The target is a Francisellaceae protein required for attachment to host cells, or possibly one domain of it.

Target sequence: MKKLTLLLVTNTTKAKAYDVNGFKYSHIEDLEHPQSRLKAQQLTSDSPGNYQSRKFIPASDPHKQEHIHFAKVVIEFIKEAVDKKHYKQVILCAEPYFYGLLRQFFTPILKPLVVKVIEKDYIPLPEHKLNETIEAIIHEPF

Starting minibinder sequence: GPYYIRAYREGDRIVAEVSEDPNFPDLILILPRREGSDDEEEIREAIRRARRRILELYRAYLEGQ

Folding the sequences together gives this model.
């Protein structure tokens, strides 16, 4: 029989989580981290085309730090959900760059639960297209 | 540091916004509104979850990763 599955759709700024039981699914929670795009006043000068000496790379990339912070929040969400609801499997639909960040934080317990990774950014999809995509995913073997 | 939580109903969703600057949310949590539920209880639950999520975000800041 199909195992109780957590399906996560995520990119650097948003995560949408779904409970999958057989061919049925329901929405659990959304998380958004607007600062993954970073506020303009925190990152660079107000005149980006005119600061030629600013082409030097900063000591850290503020966007990358915010992406890493959000990845940690998403991993903790997955761990909590798996622990509390006893999900047997995780399906991860993650924008490719963000998947690279997420996988750095997989624990030995979580890693074998992730049975399918789709490296696509489904967050921008209109709701009806996202629903169609989720339906297609849960009807395929994994 | 100090942070603000704003939680409210928006149509069929419960929204909790968490920020150090109320004009620029650091984290937004959105729950589907459960059928037959009390709005005040759903808002309190959203606040509890948002508080847990923002603590994880701030912990990541402190770790310097």
């Amino acid at each position: 029989m199909k195992k109780l599955t957590l399906l996560l759709v995520t990119n650097t700024t948003k995560a949408k989580a779904y409970d999958v039981n057989g061919f049925k699914y329901s929405h659990i929670e959304d998380l958004e981290h607007p600062q993954s795009r970073l506020k303009a006043q925190q990152l660079t000068s107000d005149s980006p085309g005119n600061y030629q000496s600013r082409k030097f790379i900063p000591a850290s990339d503020p966007h990358k730090q915010e992406h890493i912070h959000f990845a940690k929040v998403v991993i903790e969400f997955i761990k909590e959900a798996v622990d509390k609801k006893h999900y047997k499997q995780v399906i991860l639909c993650a924008e490719p760059y963000f998947y690279g960040l997420l996988r750095q934080f997989f624990t030995p317990i979580l890693k074998p639960l992730v049975v399918k990774v789709i490296e696509k950014d489904y967050i921008p999809l209109p709701e009806h297209k996202l629903n169609e995509t989720i339906e297609a995913i849960i009807h395929e073997p994994f | 540091g100090p942070y603000y939580i704003r939680a409210y109903r928006e149509g069929d969703r419960i929204v909790a916004e968490v920020s150090e600057d109320p004009n620029f949310p650091d984290l937004i949590l959105i729950l589907p509104r459960r059928e037959g539920s009390d709005d005040e209880e759903e808002i309190r639950e959203a606040i509890r979850r948002a508080r847990r999520r923002i603590l994880e975000l701030y912990r990541a800041y402190l770790e310097g990763q």

All structures and binding changes are computed rather than measured, reflecting how a structure prediction model builds and scores each variant's interface.

## Step 1: p.Leu29Met

The binder mutation p.Leu29Met is predicted to be severely damaging. Leu29, on the binder's third strand, rests against target Glu29 and Leu31. Methionine is also hydrophobic but is longer and more flexible, and may fit this spot poorly. The variant cannot be placed reliably on the target, so the starting design remains the incumbent.

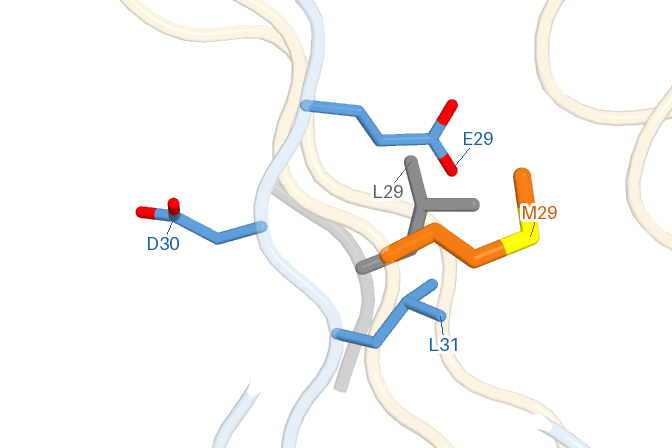
Binder p.Leu29Met beside target Glu29, Asp30 and Leu31, with the old side chain gray, the new one orange and target residues blue. Throughout, dashed lines are the polar contacts of just the one model drawn; a bond that most other predictions lack is treated as absent in the text.

## Step 2: p.Ile28Tyr

With p.Ile28Tyr, the design is expected to be a weaker binder. Both residues at this third-strand position form a backbone hydrogen bond with target Glu32 and lie against Pro34, and tyrosine adds packing with Glu32. However, binder helix residues Arg53, Glu56 and Leu57 lose packing with target Leu31, Glu76 and His33, respectively, which may outweigh the local gain. Isoleucine stays.

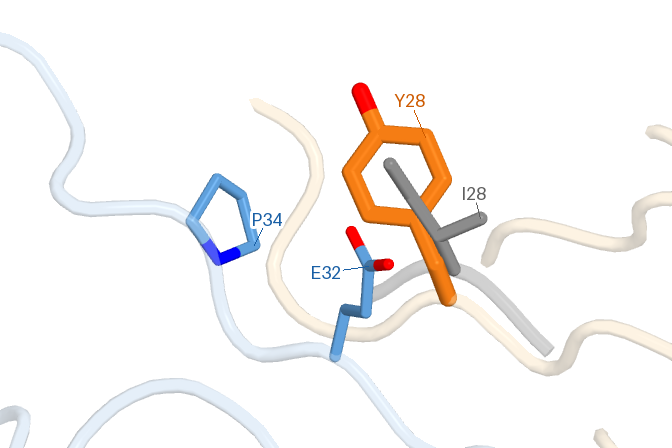
Binder p.Ile28Tyr with target Glu32 and Pro34.

## Step 3: p.Leu27Ile, p.Ile30Ser, p.Arg53Tyr

For p.Leu27Ile, p.Ile30Ser and p.Arg53Tyr together, the predicted effect is strongly negative. Binder Leu27 only grazes the target, but Ile30 pairs with the backbone of target Asp30, and Arg53 forms salt bridges with target Glu29 and Glu80. Tyrosine cannot supply that charge, and serine favors strands less than isoleucine does. Either could contribute, but no dependable complex emerges, and the set is dropped.

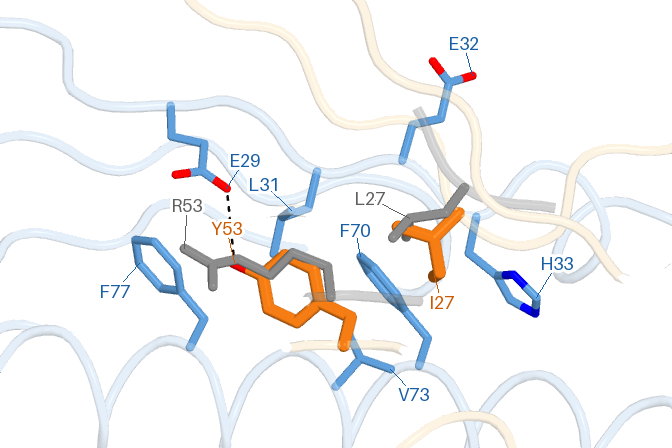
Binder p.Arg53Tyr and p.Leu27Ile among target residues including Glu29, Leu31, Phe70 and Phe77.

## Step 4: p.Leu27Phe

On the starting design, p.Leu27Phe is far inferior by the score. Binder Leu27, on the third strand, makes only glancing contact with target Glu32, Pro34 and Phe70. A rigid ring may be hard to accommodate here, although the variant's placement is too uncertain to show this. The incumbent is unchanged.

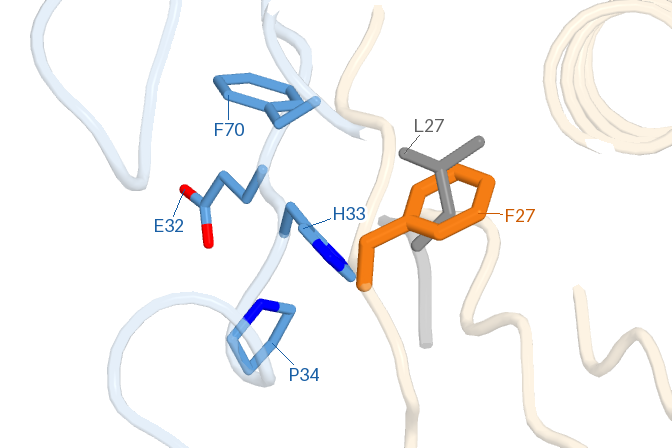
Binder p.Leu27Phe laid onto the earlier design's pose, near target Glu32, His33, Pro34 and Phe70.

## Step 5: p.Leu29Val

The mutation p.Leu29Val is predicted to be advantageous. The shorter side chain still meets target Glu29 but no longer reaches target Leu31, while binder Ile30 and Arg52 gain packing against target Glu32 and Glu80, respectively. Valine branches close to the backbone and suits a strand, so it may help the two chains settle together. This variant becomes the incumbent.

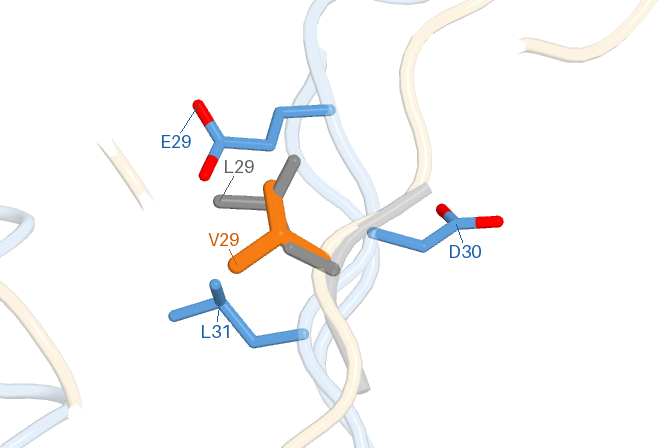
Binder p.Leu29Val with target Glu29, Asp30 and Leu31.

## Step 6: p.Leu27Phe

Added alongside binder Val29, p.Leu27Phe is expected to give a much weaker binder. Leucine skims target Glu32, His33 and Pro34, whereas the ring reaches target Val73 and the binder shifts. Binder Asp26 loses its hydrogen bond to target His33, and binder Ile28 and Leu31 lose packing with target Pro34 and Glu29. The new contact seems to come at the strand's expense, and leucine is kept.

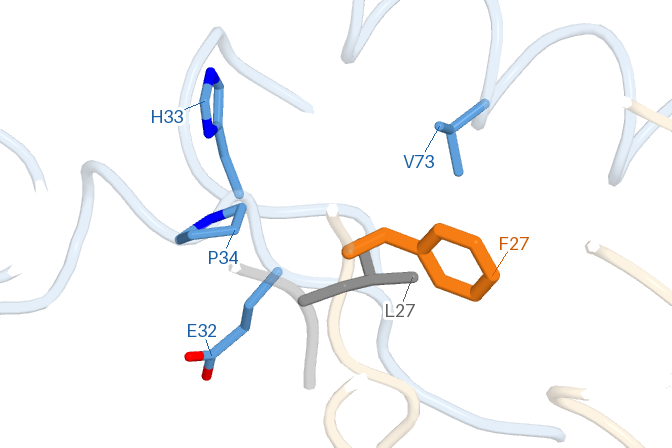
Binder p.Leu27Phe with target Glu32, His33, Pro34 and Val73.

## Step 7: p.Glu20Tyr

The predicted effect of p.Glu20Tyr is negative. Glu20, in a binder loop, forms a salt bridge with target Arg37, whereas neutral tyrosine finds no lasting partner. The binder moves, and its Arg49 and Arg52 lose their salt bridges to target Glu29 and Glu80. The loop charge may therefore help orient this incumbent, which is retained.

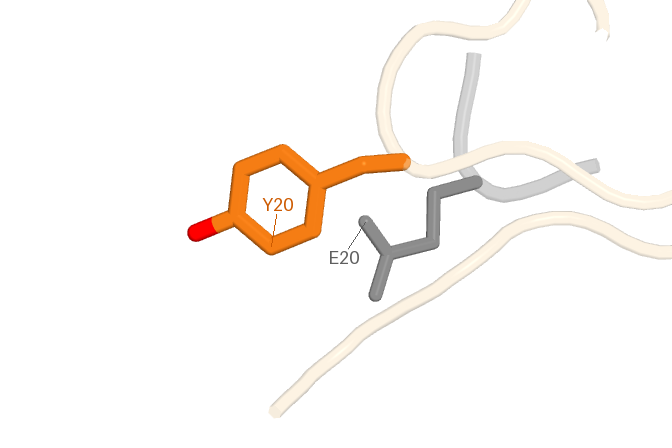
Binder p.Glu20Tyr, with the old binder laid onto the new pose and no target residue near enough to draw.

## Step 8: p.Asp26Leu, p.Val29Ala, p.Ile30Phe

Combining p.Asp26Leu, p.Val29Ala and p.Ile30Phe on the third strand is predicted to be highly damaging. Binder Asp26 has a backbone hydrogen bond with target His33 and a salt bridge with Arg37, and leucine lacks the charge for the latter. Alanine offers target Glu29 less surface, and phenylalanine adds bulk near target Asp30 and Glu32. With no trustworthy complex, the causes remain unresolved, and none of the mutations is kept.

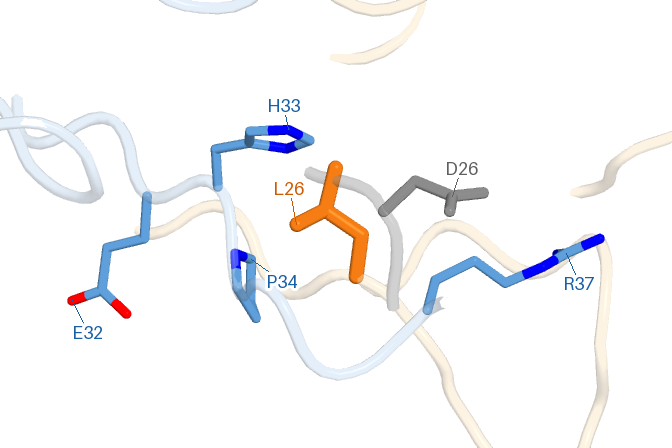
Binder p.Asp26Leu laid onto the earlier design's pose, near target Glu32, His33, Pro34 and Arg37.

## Step 9: p.Phe24His, p.Ile28Val, p.Val29Gln

The variant carrying p.Phe24His, p.Ile28Val and p.Val29Gln is markedly inferior by the score. Binder loop residue Phe24 only brushes target Ser36 and Arg37, while binder Ile28 and Val29 lean on target Pro34 and Glu29. Shortening one strand side chain and making its neighbor polar could loosen that packing, but the variant has no well-defined position to inspect. The incumbent stands.

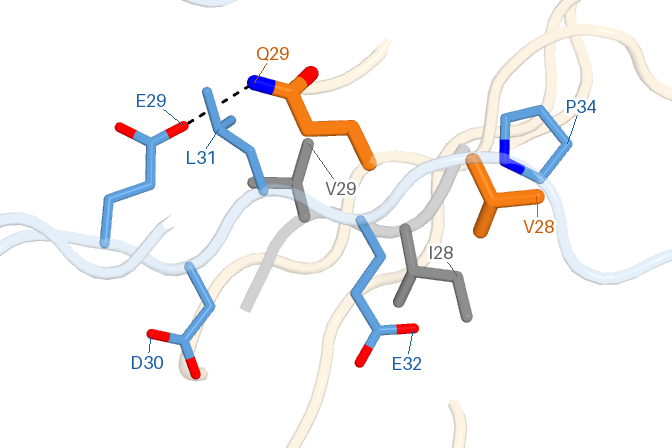
Binder p.Ile28Val and p.Val29Gln with target Glu29, Asp30, Leu31, Glu32 and Pro34.

## Step 10: p.Phe24Tyr, p.Leu27Tyr, p.Leu57Tyr

With p.Phe24Tyr, p.Leu27Tyr and p.Leu57Tyr, a far weaker binder is expected. The first two sites have little contact, but Leu57 on the binder helix nestles among target His33, His69 and Val73. Tyrosine may be too large or polar there, although the ring at position 27 is also suspect. No reliable binding geometry is found, and all three are discarded.

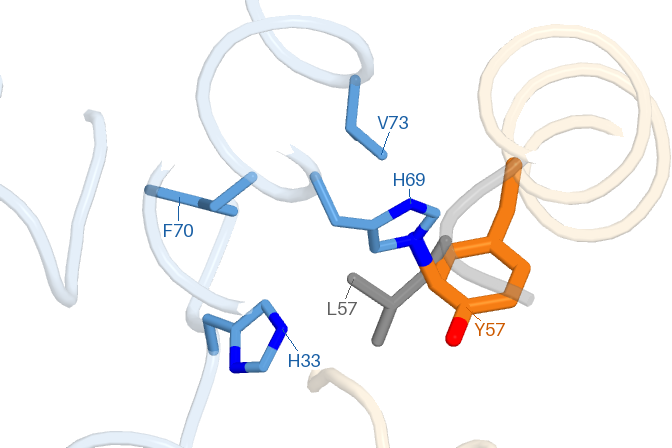
Binder p.Leu57Tyr with target His33, His69, Phe70 and Val73.

## Step 11: p.Val29Leu, p.Ile30Thr, p.Tyr61Arg

Together, p.Val29Leu, p.Ile30Thr and p.Tyr61Arg have a positive predicted effect. On the binder helix, Arg61 keeps tyrosine's contact with target His69 and adds a salt bridge to Glu66 and a hydrogen bond to Gln35. Binder Thr30 loses side-chain packing but preserves backbone pairing with target Asp30, and the restored Leu29 regains target Leu31. Elsewhere, binder Arg13 gains a salt bridge to target Glu127. Better charge matching is a plausible explanation, though no mutation is isolated. All three enter the incumbent.

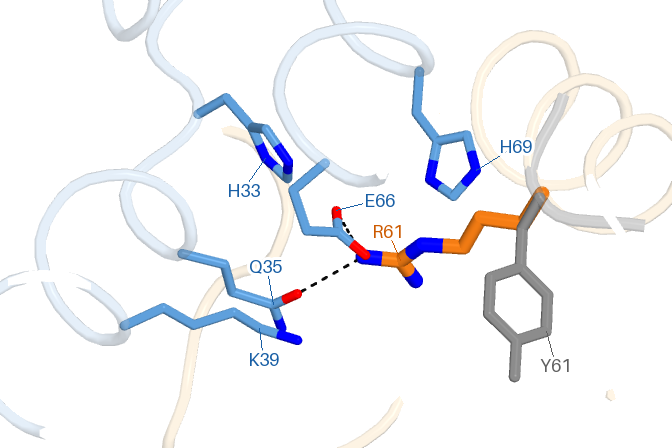
Binder p.Tyr61Arg with target His33, Gln35, Lys39, Glu66 and His69.

## Step 12: p.Leu27Phe, p.Glu35Pro, p.Gly64Ser

The set p.Leu27Phe, p.Glu35Pro and p.Gly64Ser is predicted to be damaging. Binder residue 27 trades target His33 for the hydrophobic Leu31, Phe70 and Val73. At the end of the binder helix, Ser64 gains a hydrogen bond to target His69, while binder loop position 35 has no persistent contact either way. These apparently favorable contacts do not explain the result, and the set is rejected.

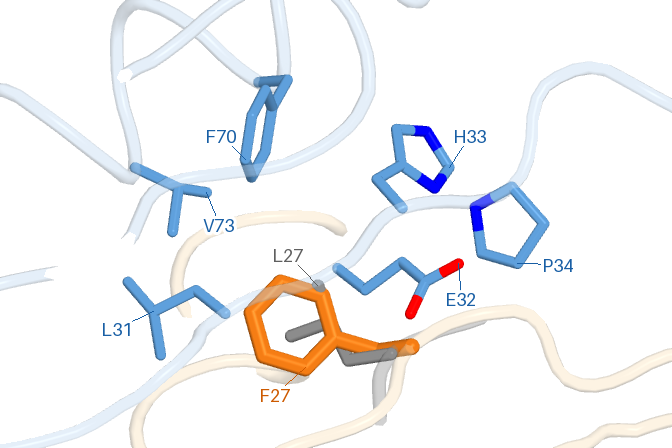
Binder p.Leu27Phe among target residues including Leu31, His33, Phe70 and Val73.

## Step 13: p.Pro25Met, p.Leu31Tyr, p.Arg53His

Introducing p.Pro25Met, p.Leu31Tyr and p.Arg53His makes the design greatly inferior by the score. Binder Pro25 is a peripheral loop residue, and binder Leu31 lies against target Glu29. Binder Arg53 stretches over target Leu31 and Phe77 while pairing with Glu29 and Glu80, a role that short, mostly neutral histidine is unlikely to fill. The variant cannot be positioned with confidence, blame cannot be apportioned, and the incumbent stays.

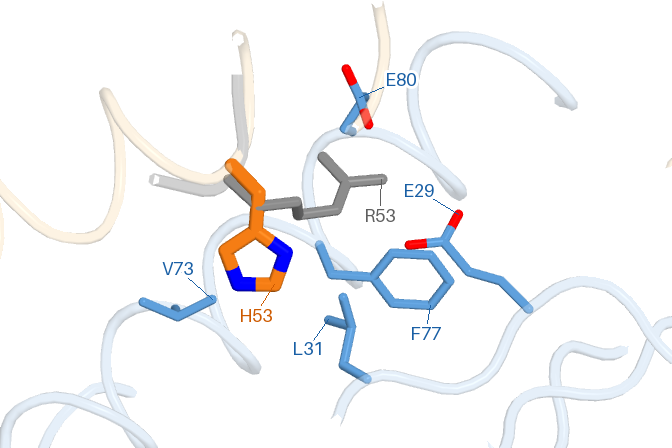
Binder p.Arg53His laid onto the earlier design's pose, near target Glu29, Leu31, Val73, Phe77 and Glu80.

## Step 14: p.Leu27Phe

Alone on the incumbent from step 11, p.Leu27Phe has a strongly negative predicted effect. The ring retains leucine's contact with target His33 and adds Leu31, Phe70 and Val73, so lost contacts do not account for the decline. Touching more hydrophobic surface need not improve predicted binding, and leucine remains.

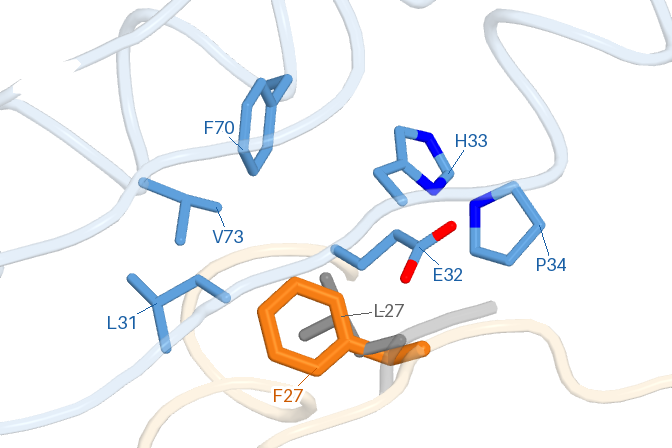
Binder p.Leu27Phe with target Leu31, Glu32, His33, Pro34, Phe70 and Val73.

## Step 15: p.Pro25Lys, p.Thr30Gly, p.Leu31Val

A design with p.Pro25Lys, p.Thr30Gly and p.Leu31Val is expected to be a much weaker binder. Binder Pro25 scarcely meets the target, but Thr30 pairs with target Asp30 and binder Leu31 rests on target Glu29. Flexible glycine may destabilize the paired strand, and valine may fall short of its partner. No credible complex is available to check either idea, and the mutations are left behind.

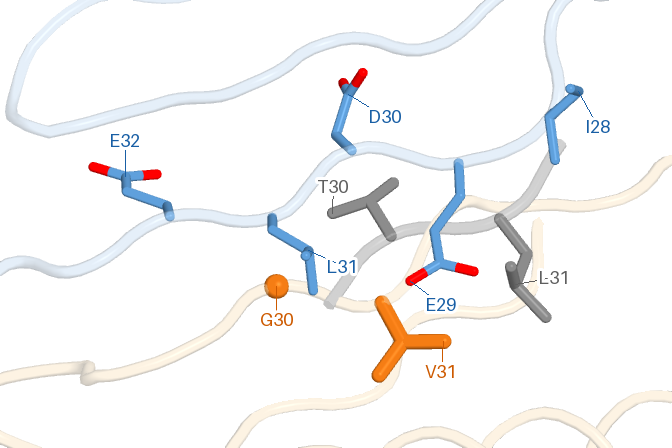
Binder p.Thr30Gly and p.Leu31Val laid onto the earlier design's pose, along target Ile28 through Glu32.

## Step 16: p.Gly64Asn

The mutation p.Gly64Asn is predicted to be tolerated, with essentially no change. Binder Gly64 hardly reaches target Gln65, whereas asparagine forms hydrogen bonds with target His69 and Lys72. At the helix tip, such bonds may do little more than replace those with water. The incumbent keeps glycine.

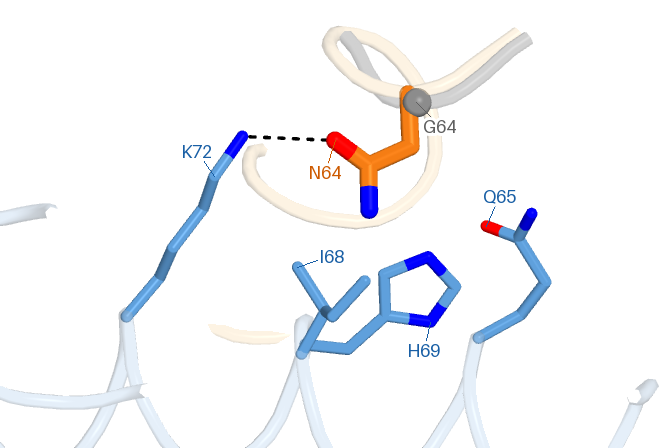
Binder p.Gly64Asn with target Gln65, Ile68, His69 and Lys72.

## Step 17: p.Leu29Val, p.Glu42Gln, p.Ile54His

The combination of p.Leu29Val, p.Glu42Gln and p.Ile54His is superior by the score. Binder Val29 again keeps target Glu29 and releases target Leu31, while binder helix positions 42 and 54 have no consistent target contact before or after. Binder Arg53 gains packing with target Val73 but loses its salt bridge to Glu29, and binder Leu27 withdraws from target His33. Step 5 suggests that valine contributes, but indirect effects of the helix mutations cannot be excluded. All three are carried forward.

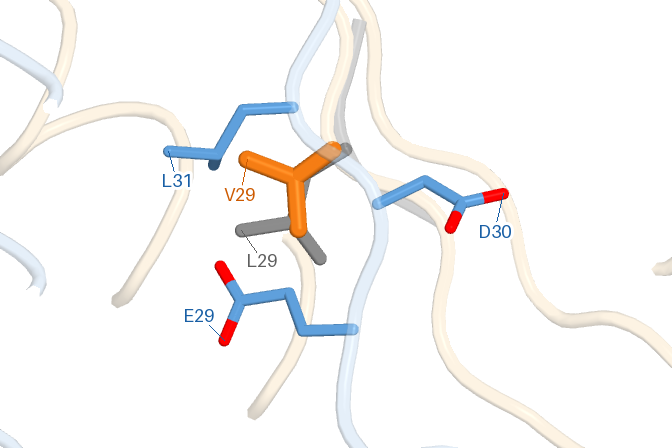
Binder p.Leu29Val beside target Glu29, Asp30 and Leu31.

## Step 18: p.Phe24His, p.Ile28Arg, p.Thr30Asn

For p.Phe24His, p.Ile28Arg and p.Thr30Asn, the predicted effect is negative. Strand pairing persists, binder His24 gains a backbone hydrogen bond with target Gln35, and binder Arg28 and Asn30 engage target Glu32 through a salt bridge and a hydrogen bond. However, Arg28 gives up isoleucine's packing with target Pro34 and approaches the like-charged target Arg37. These costs, or the loss of two strand-favoring side chains, may outweigh the polar gains. The incumbent is retained.

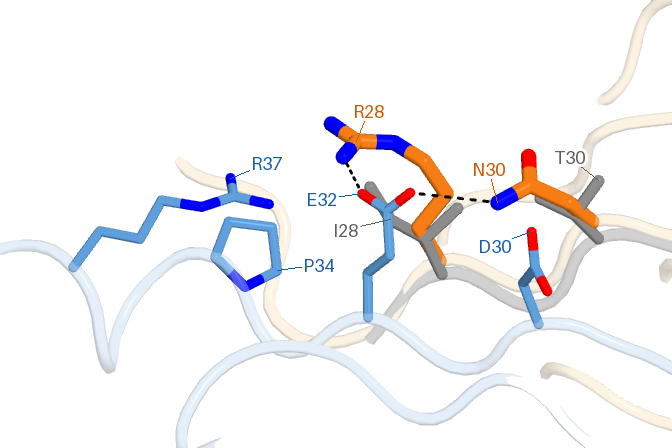
Binder p.Ile28Arg and p.Thr30Asn with target Asp30, Glu32, Pro34 and Arg37.

## Step 19: p.Pro2Arg, p.Leu27Phe, p.Asp38Ser

Jointly, p.Pro2Arg, p.Leu27Phe and p.Asp38Ser are predicted to be tolerated, leaving the design about level with the incumbent. Neither binder loop site, 2 or 38, steadily engages the target. Binder Phe27 contacts target Leu31, His33, Phe70 and Val73, where leucine only grazes Glu32, while binder Arg53 loses packing with target Leu31 and binder Glu56 no longer sits near the like-charged target Glu76. Either the new background or the accompanying mutations could explain why the ring is tolerated here. None is adopted.

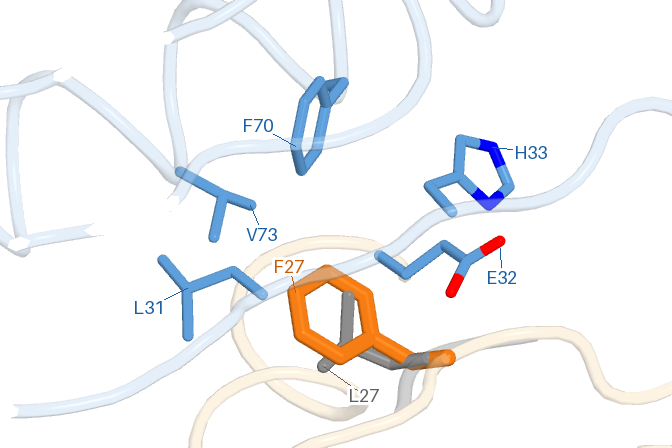
Binder p.Leu27Phe with target Leu31, Glu32, His33, Phe70 and Val73.

## Final design and predicted preferences

The best design is the incumbent from step 17, which is expected to be a much stronger binder than the starting design and has a confidently predicted interface. It carries p.Leu29Val, p.Ile30Thr, p.Glu42Gln, p.Ile54His and p.Tyr61Arg.

Final sequence: GPYYIRAYREGDRIVAEVSEDPNFPDLIVTLPRREGSDDEEQIREAIRRARRRHLELYRARLEGQ

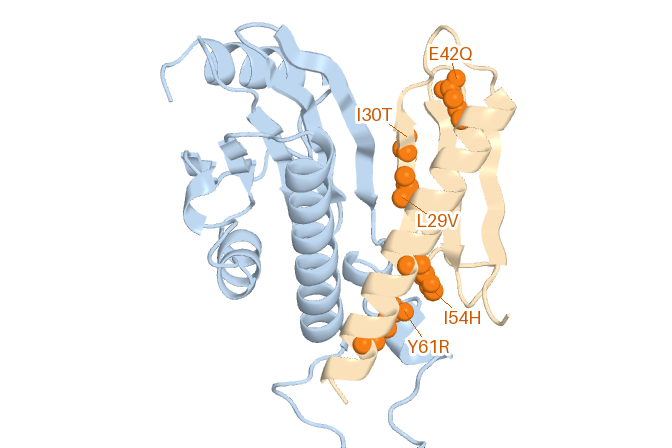
The final complex, with the target pale blue, the binder pale orange and side chains that differ from the start as orange spheres.

The predictions favor a binder strand whose positions 28 and 30 pair with the backbone of target Glu32 and Asp30, supported by binder Asp26 at target His33 and Gln35. Side chains that branch near the backbone suit this strand: isoleucine at 28 against target Pro34, compact valine at 29, and threonine or isoleucine at 30.

Along the binder helix, the favored design matches charges around a hydrophobic center. Binder Arg49 pairs with target Glu29, Arg52 and Arg53 with target Glu80, Arg61 with target Glu66, and Glu63 with target Lys72. The long side chain of Arg53 also covers target Leu31, Val73 and Phe77, while the aliphatic binder Leu57 and Ala60 sit against target His69. From the second strand, binder Arg13 reaches target Asp30 and Glu127.

The predictions disfavor methionine at binder position 29 and tyrosine at 20 or 28. Phenylalanine at 27 is damaging whenever introduced alone and at best tolerated in combination. Replacing binder Arg53 or Leu57, or placing glycine or serine at 30, also looks risky, although that evidence comes only from combined mutations. Overall, the predictions favor preserving the paired strand and its neighboring salt bridges over adding bulk or peripheral hydrogen bonds.